Binder variants against a DUF6429 domain-containing protein

The starting design is a 94-residue helical minibinder, modelled against a DUF6429 domain-containing protein from the Terrabacteria group. All structures and binding effects described here come from computation, and none has been measured.

Target sequence: MEWDTDKIDEMALAVMFFSMFDEKLFDDTYYARMWKGLSWAITDRMHEKGWIADPRSKNKSVVVSEEGRKLAEELAVKYFARK

Starting binder sequence: SKQEARYKKQLKELDKLLEKAMKGSLGLKKSDKGKVRKAVEEIMLFFKKNPKASKKTKLAFIKKKVKENPQNAKVIAELAIMAVPDDLDDDDDQ

The binder's first helix makes mostly polar contacts with target His47 through Gly50 and Asp54. Its third helix lies against target Leu25 and Phe26, and its fourth covers a patch including target Ile52, Ala53, Val63 and Ser65. An acidic tail reaches target Arg33 and Asn59. Each variant adds binder mutations to the running best, initially this design.

The first variant combines Lys20Asp and Met82Ile. Lys20 hydrogen-bonds to the backbone of target Lys49 and rests on Gly50, while Met82 covers target Ile52, Ala53, Val63 and Ser65. This binder is predicted to bind far more weakly than the starting design. Asp20 cannot donate that hydrogen bond, and the shorter, branched Ile82 reaches only target Ala53 and Ser65. Either loss could be responsible.

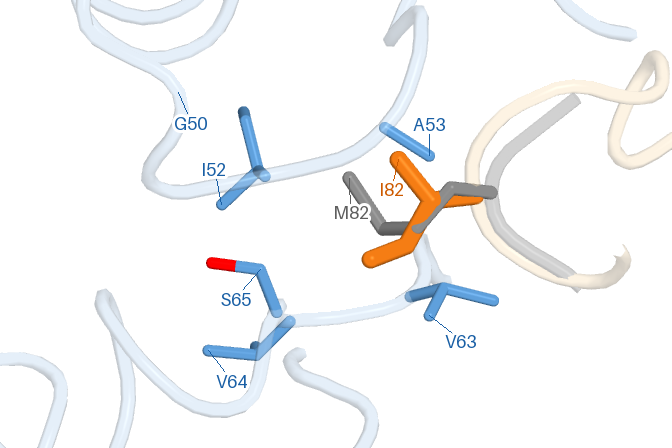
Met82Ile near target Ile52, Ala53, Val63 and Ser65, with the old side chain gray, the new one orange and target residues blue. Here and below, any dashes link polar atoms that lie close in one sampled model; the discussion ignores those that don't recur across predictions.

Lys16Ala and Glu78Arg replace a salt bridge partner of target Glu48 and a glutamate that touches target Ser65 and bonds to the Glu66 backbone. Relative to the running best, the pair weakens the predicted association. Arg78 pairs with target Glu66 and bonds to the Tyr30 backbone, but Ala16 makes no lasting contact and binder Lys9 loses target Asp54. The new salt bridge apparently cannot offset the losses.

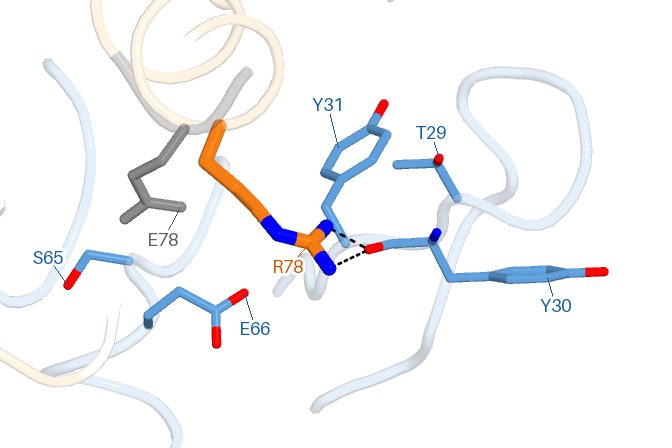
Glu78Arg near target Tyr30, Tyr31, Ser65 and Glu66.

Lys20Arg changes the lysine bonded to the target Lys49 backbone, and Ala80Thr changes a residue with no regular target contact. From what the model says, they likely enhance binding, and both are carried forward. Arg20 bonds to the backbones of both target Glu48 and Lys49, while Thr80 stays off the target. Arginine's additional hydrogen bond donors are the likelier explanation, though neither mutation is tested alone.

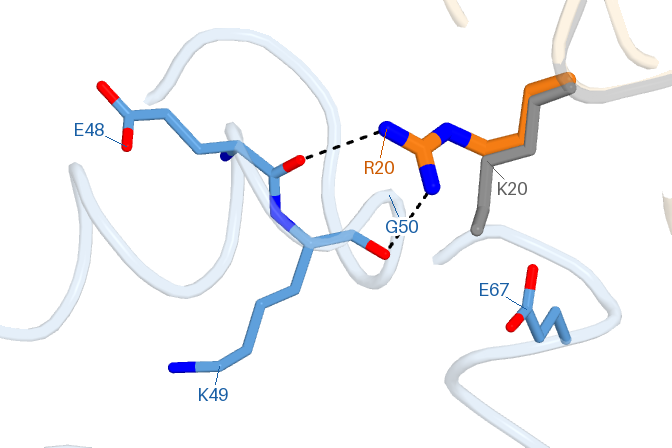
Lys20Arg near target Glu48, Lys49 and Gly50.

Leu59Met and Met82Lys alter the contact with target Leu25 and the cover over target Ile52 and Ala53. In the prediction, they render the binder far less sticky toward the target. The model cannot place this binder reliably, so its contacts are unknown. Burying a lysine charge against a largely nonpolar patch is a plausible cause.

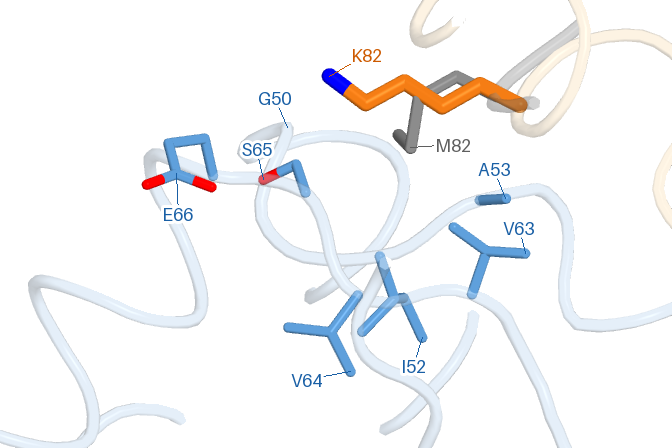
Met82Lys near target Ile52, Ala53, Val63 and Ser65.

The next variant carries Lys63Glu and Asp92Tyr. Lys63 lies on target Phe26 and pairs with Asp27, and Asp92 touches target Lys60. This binder is expected to bind about as strongly as the running best, which stays in place. Glu63 keeps target Phe26 but brings negative charge near Asp27, while Tyr92 hydrogen-bonds to target Glu23. The salt bridge may be dispensable, or the two effects may cancel.

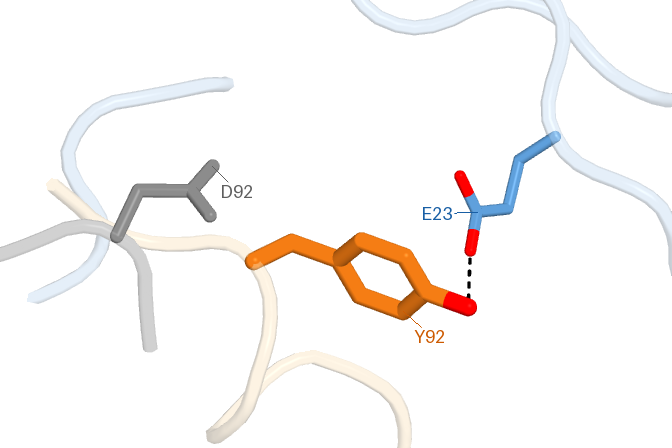
Asp92Tyr near target Glu23, with the old binder overlaid on the new pose.

Met82Tyr alone replaces the methionine spanning target Ile52, Ala53, Val63 and Ser65. Relative to the running best, it greatly weakens the modelled association. Tyr82 bonds to the target Ile52 backbone but loses Val63, and binder Lys55 loses its salt bridge to target Glu23. A rigid ring probably fits less well than flexible methionine, disturbing contacts well beyond its own.

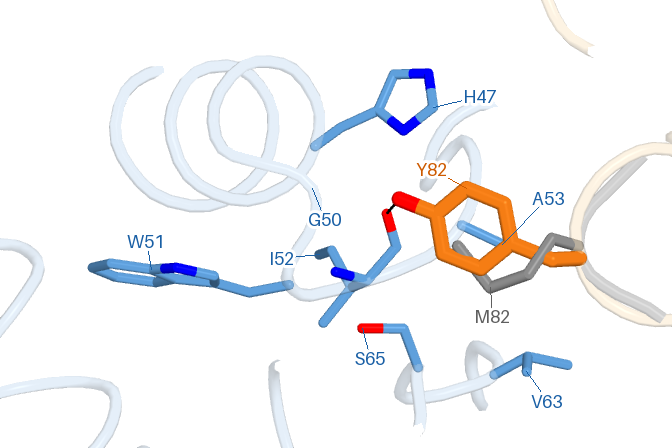
Met82Tyr near target Gly50, Ile52, Ala53, Val63 and Ser65.

Lys63Leu, Glu78Val and Asp86Lys change residues touching, respectively, target Phe26 and Asp27, Ser65 and Glu66, and Ser57. By the model's account, they likely diminish binding sharply. Leu63 keeps only target Phe26, Val78 just grazes target Glu66, and Lys86 bonds to the target Arg56 backbone. Binder Lys9 and Lys55 also lose their salt bridges, so the cost may reflect many polar losses together.

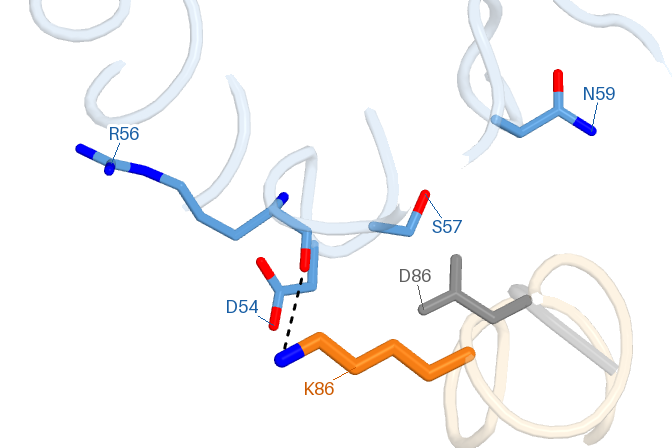
Asp86Lys near target Arg56, Ser57 and Asn59.

Lys63Met, Glu78His and Asp92Tyr revisit the partners of target Phe26 and Asp27, of Ser65 and Glu66, and of Lys60. As computed, they make the binder less sticky toward the target. Met63 retains target Phe26, His78 rests on target Tyr31 and Glu66, and Tyr92 finds no stable partner. Losing both a salt bridge and a backbone hydrogen bond may outweigh the new packing.

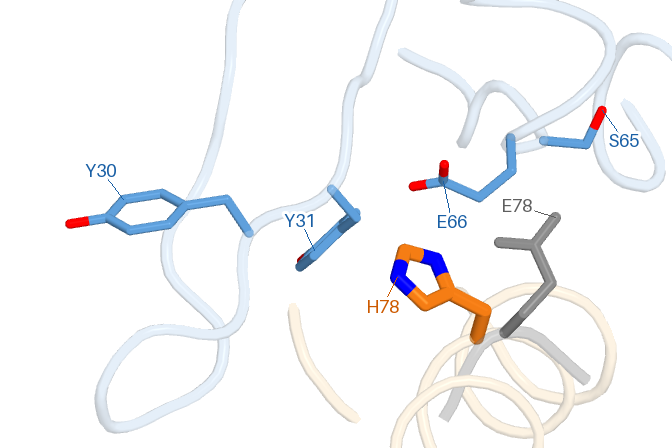
Glu78His near target Tyr31, Ser65 and Glu66.

Asp92Asn removes the charge from the tail residue touching target Lys60. This binder is predicted to bind about as strongly as the running best and is not kept. Asn92 only brushes target Asn59, suggesting that the original contact contributes little.

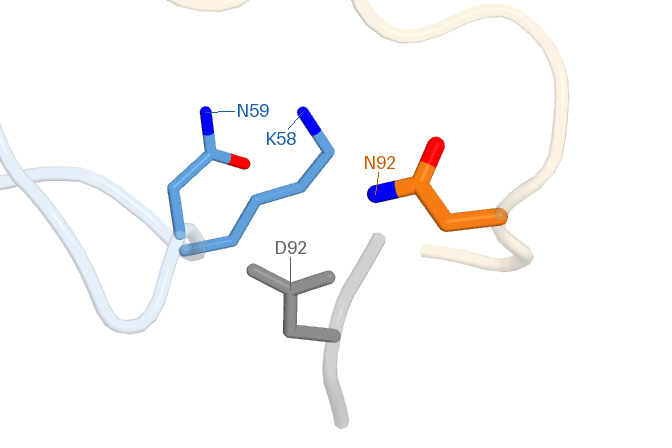
Asp92Asn near target Lys58 and Asn59, with the old binder overlaid on the new pose.

Met82Trp, Pro85Tyr and Asp89Ile replace two residues lying on target Ala53 and one hydrogen-bonded to target Asn59. Against the running best, they weaken the predicted association. Trp82 spreads to target His47 and Gly50 but loses Val63, Tyr85 bonds to target Arg33 and Ser61, and Ile89 holds target Asn59 through its backbone. Meanwhile, binder Arg20 loses target Glu48 and binder Lys55 loses target Glu23. The bulky rings may gain local contacts by unsettling the wider fit.

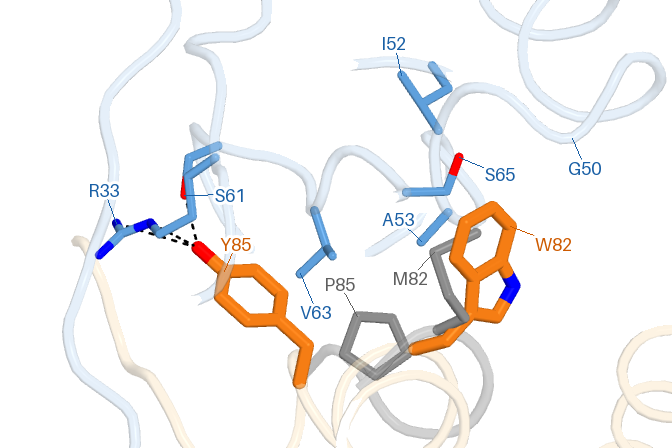
Met82Trp and Pro85Tyr near target Arg33, Ile52, Ala53, Ser61 and Val63.

Another variant combines Leu59Val, Val66Ala and Asp87Val. Leu59 touches target Leu25, Val66 now only skims target Phe26, and Asp87 has no regular partner. According to the model, the combination likely enhances binding, and it becomes the running best. Val59 touches both target Leu25 and Phe26, while Ala66 and Val87 add no direct contact. Binder Lys67, Leu26 and Leu88 gain target Asp27, Glu66 and Tyr31, respectively, although binder Ile62 and Asp86 each lose a contact. Smaller side chains may let the third helix settle better, but the credit cannot be divided.

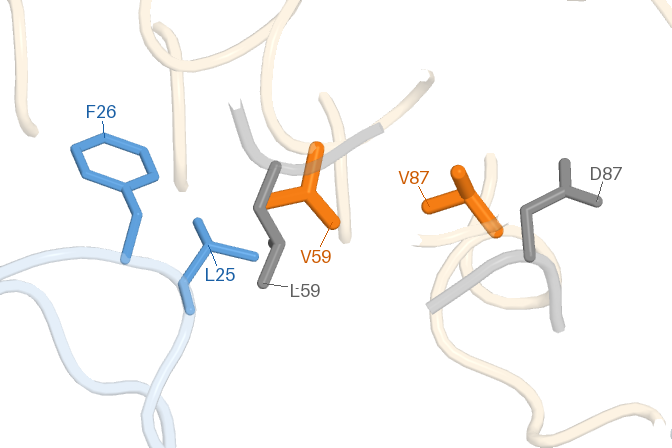
Leu59Val and Asp87Val, with target Leu25 and Phe26.

Met44Leu, Ala77Pro and Glu78His change a residue off the interface, one grazing target Leu25, and the partner of target Ser65 and Glu66. They leave the modelled binder less sticky toward the target. Leu44 stays off the target, Pro77 meets target Phe26, and His78 bonds to target Glu66 and the Tyr30 backbone. Binder Lys67 loses its salt bridge to target Asp27, though the contacts alone do not settle the cause.

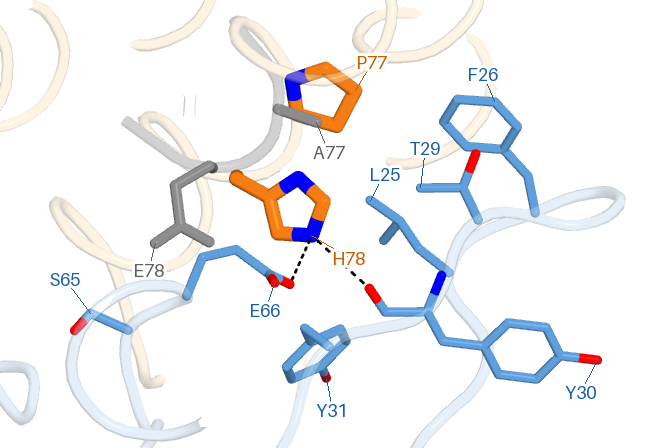
Glu78His and Ala77Pro near target Leu25, Phe26, Tyr30 and Glu66.

Glu13Lys and Ile81Phe alter a hydrogen bond partner of target His47 and the residue nestled among target Leu25, Tyr31 and Val63. This binder is expected to bind far more weakly than the running best. Both new residues keep those partners, but binder Arg20 slips off target Gly50 and binder Pro85 moves from target Ala53 to Asp54. Crowding by the phenyl ring could explain this, as could the charge reversal.

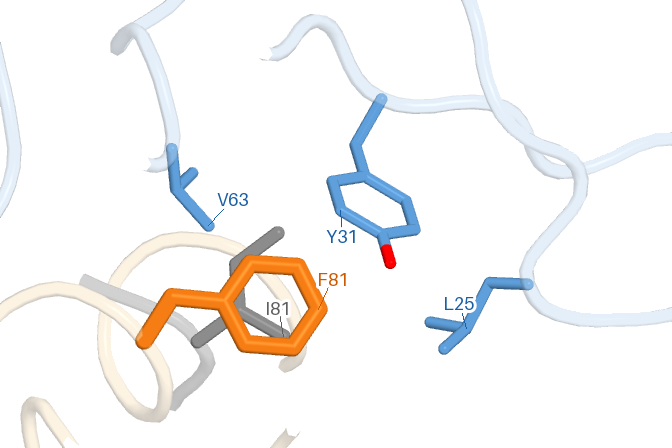
Ile81Phe near target Leu25, Tyr31 and Val63.

Ala77Pro and Glu78His return at the sites beside target Leu25, Ser65 and Glu66, now with Asp86Glu at a position that no longer holds the target. The predicted association is essentially unaltered, and the running best stands. Pro77 meets target Phe26, His78 rests on target Ser65 and Glu66, and Glu86 remains unpartnered. The binder Lys67 salt bridge disappears here too, so the earlier decline may instead involve Met44Leu, unless Glu86 compensates.

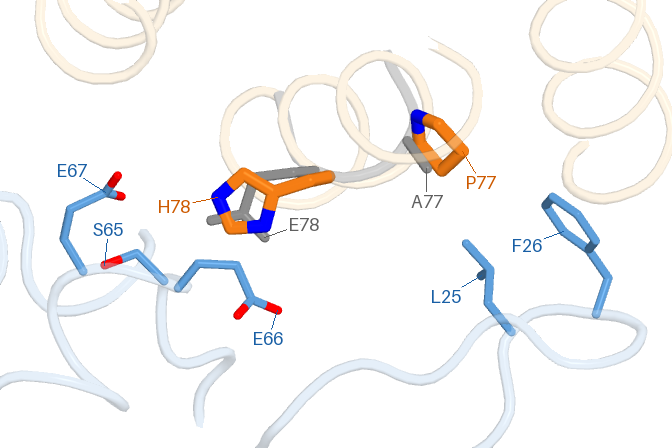
Glu78His and Ala77Pro near target Leu25, Phe26, Ser65 and Glu66.

Val59Leu and Ala66Leu enlarge two residues beside target Phe26, and Glu78Arg replaces the partner of target Ser65 and Glu66. From what the model says, they likely diminish binding greatly. Leu59 loses target Phe26, Leu66 presses against it, and Arg78 again pairs with target Glu66. The binder shifts, and its Lys63 and Lys67 lose contacts with target Asp27. Added bulk may displace the third helix, although Arg78 could contribute.

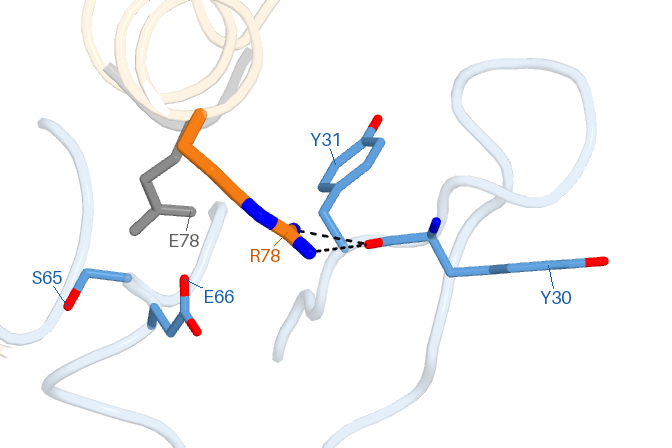
Glu78Arg near target Tyr30, Tyr31, Ser65 and Glu66.

Met82Asn and Pro85Ile change the methionine now covering target Ile52, Ala53 and Ser65 and the proline on target Ala53. In the calculation, they render the binder less sticky toward the target. Asn82 keeps only target Ser65, and Ile85 turns to target Tyr31 and Val63. Both abandon target Ala53, and short, polar asparagine seems a poor cover for this nonpolar surface.

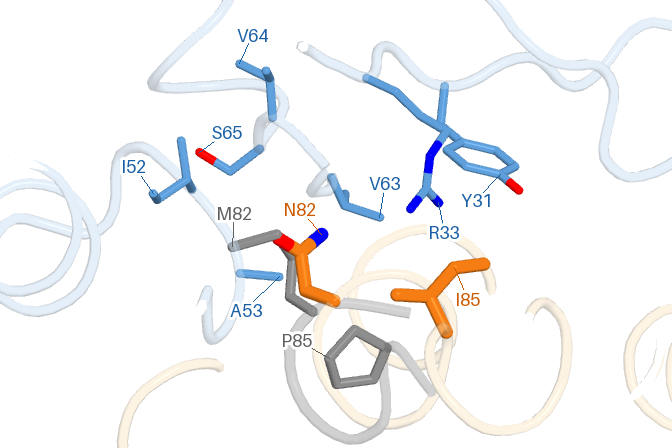
Met82Asn and Pro85Ile near target Tyr31, Ile52, Ala53, Val63 and Ser65.

Ser25Pro changes a loop residue that lightly brushes target Glu66, Glu67 and Lys70. This binder is predicted to bind more strongly than the running best, and the mutation is kept. Pro25 sits against all three residues of this target helix. Its ring probably meets the nonpolar stems of their charged side chains, and it may also stiffen the loop.

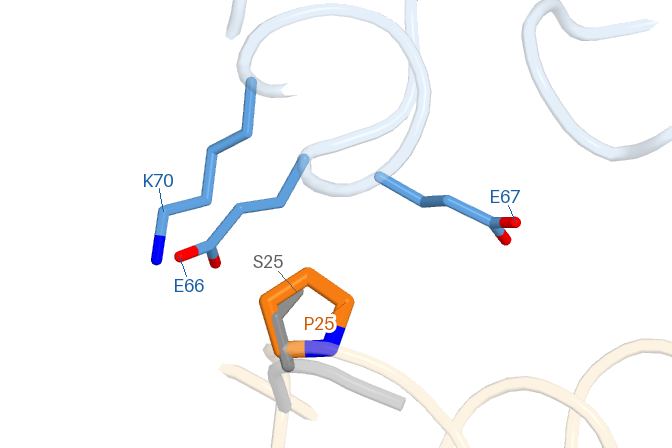
Ser25Pro near target Glu66, Glu67 and Lys70.

That variant is the best overall, carrying Lys20Arg, Ser25Pro, Leu59Val, Val66Ala, Ala80Thr and Asp87Val. It is predicted to bind far better than the starting design, with a confidently modelled interface.

Final binder sequence: SKQEARYKKQLKELDKLLERAMKGPLGLKKSDKGKVRKAVEEIMLFFKKNPKASKKTKVAFIKKKAKENPQNAKVIAELTIMAVPDVLDDDDDQ

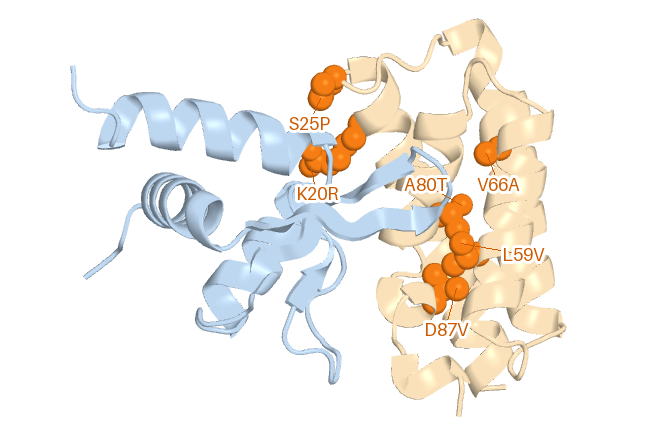
The final complex, with the target pale blue, the binder pale orange and side chains that differ from the start as orange spheres.

For this target, the predictions favor a nonpolar center of moderate bulk. Binder Met82 covers target Ile52, Ala53 and Ser65, with Ile81 and Pro85 alongside. Every variant replacing one of these fares worse, although only Met82Tyr is tested alone. Near target Leu25 and Phe26, the favored combination is small, with binder Val59 and Ala66.

Around that center, the predictions favor binder Arg20 donating hydrogen bonds to the target Glu48 and Lys49 backbones, and binder Pro25 against the target helix, the one gain traced to a single mutation. Binder Glu13, Lys16, Lys63, Lys67 and Lys74 supply further polar contacts. No variant replacing binder Glu78 improves, despite its closeness to the like-charged target Glu66, while binder position 92 appears tolerant. The modelled results argue against aromatic rings at binder positions 81 and 82, short or charged residues at 82, added bulk at 59 and 66, and new local contacts that cost established ones elsewhere.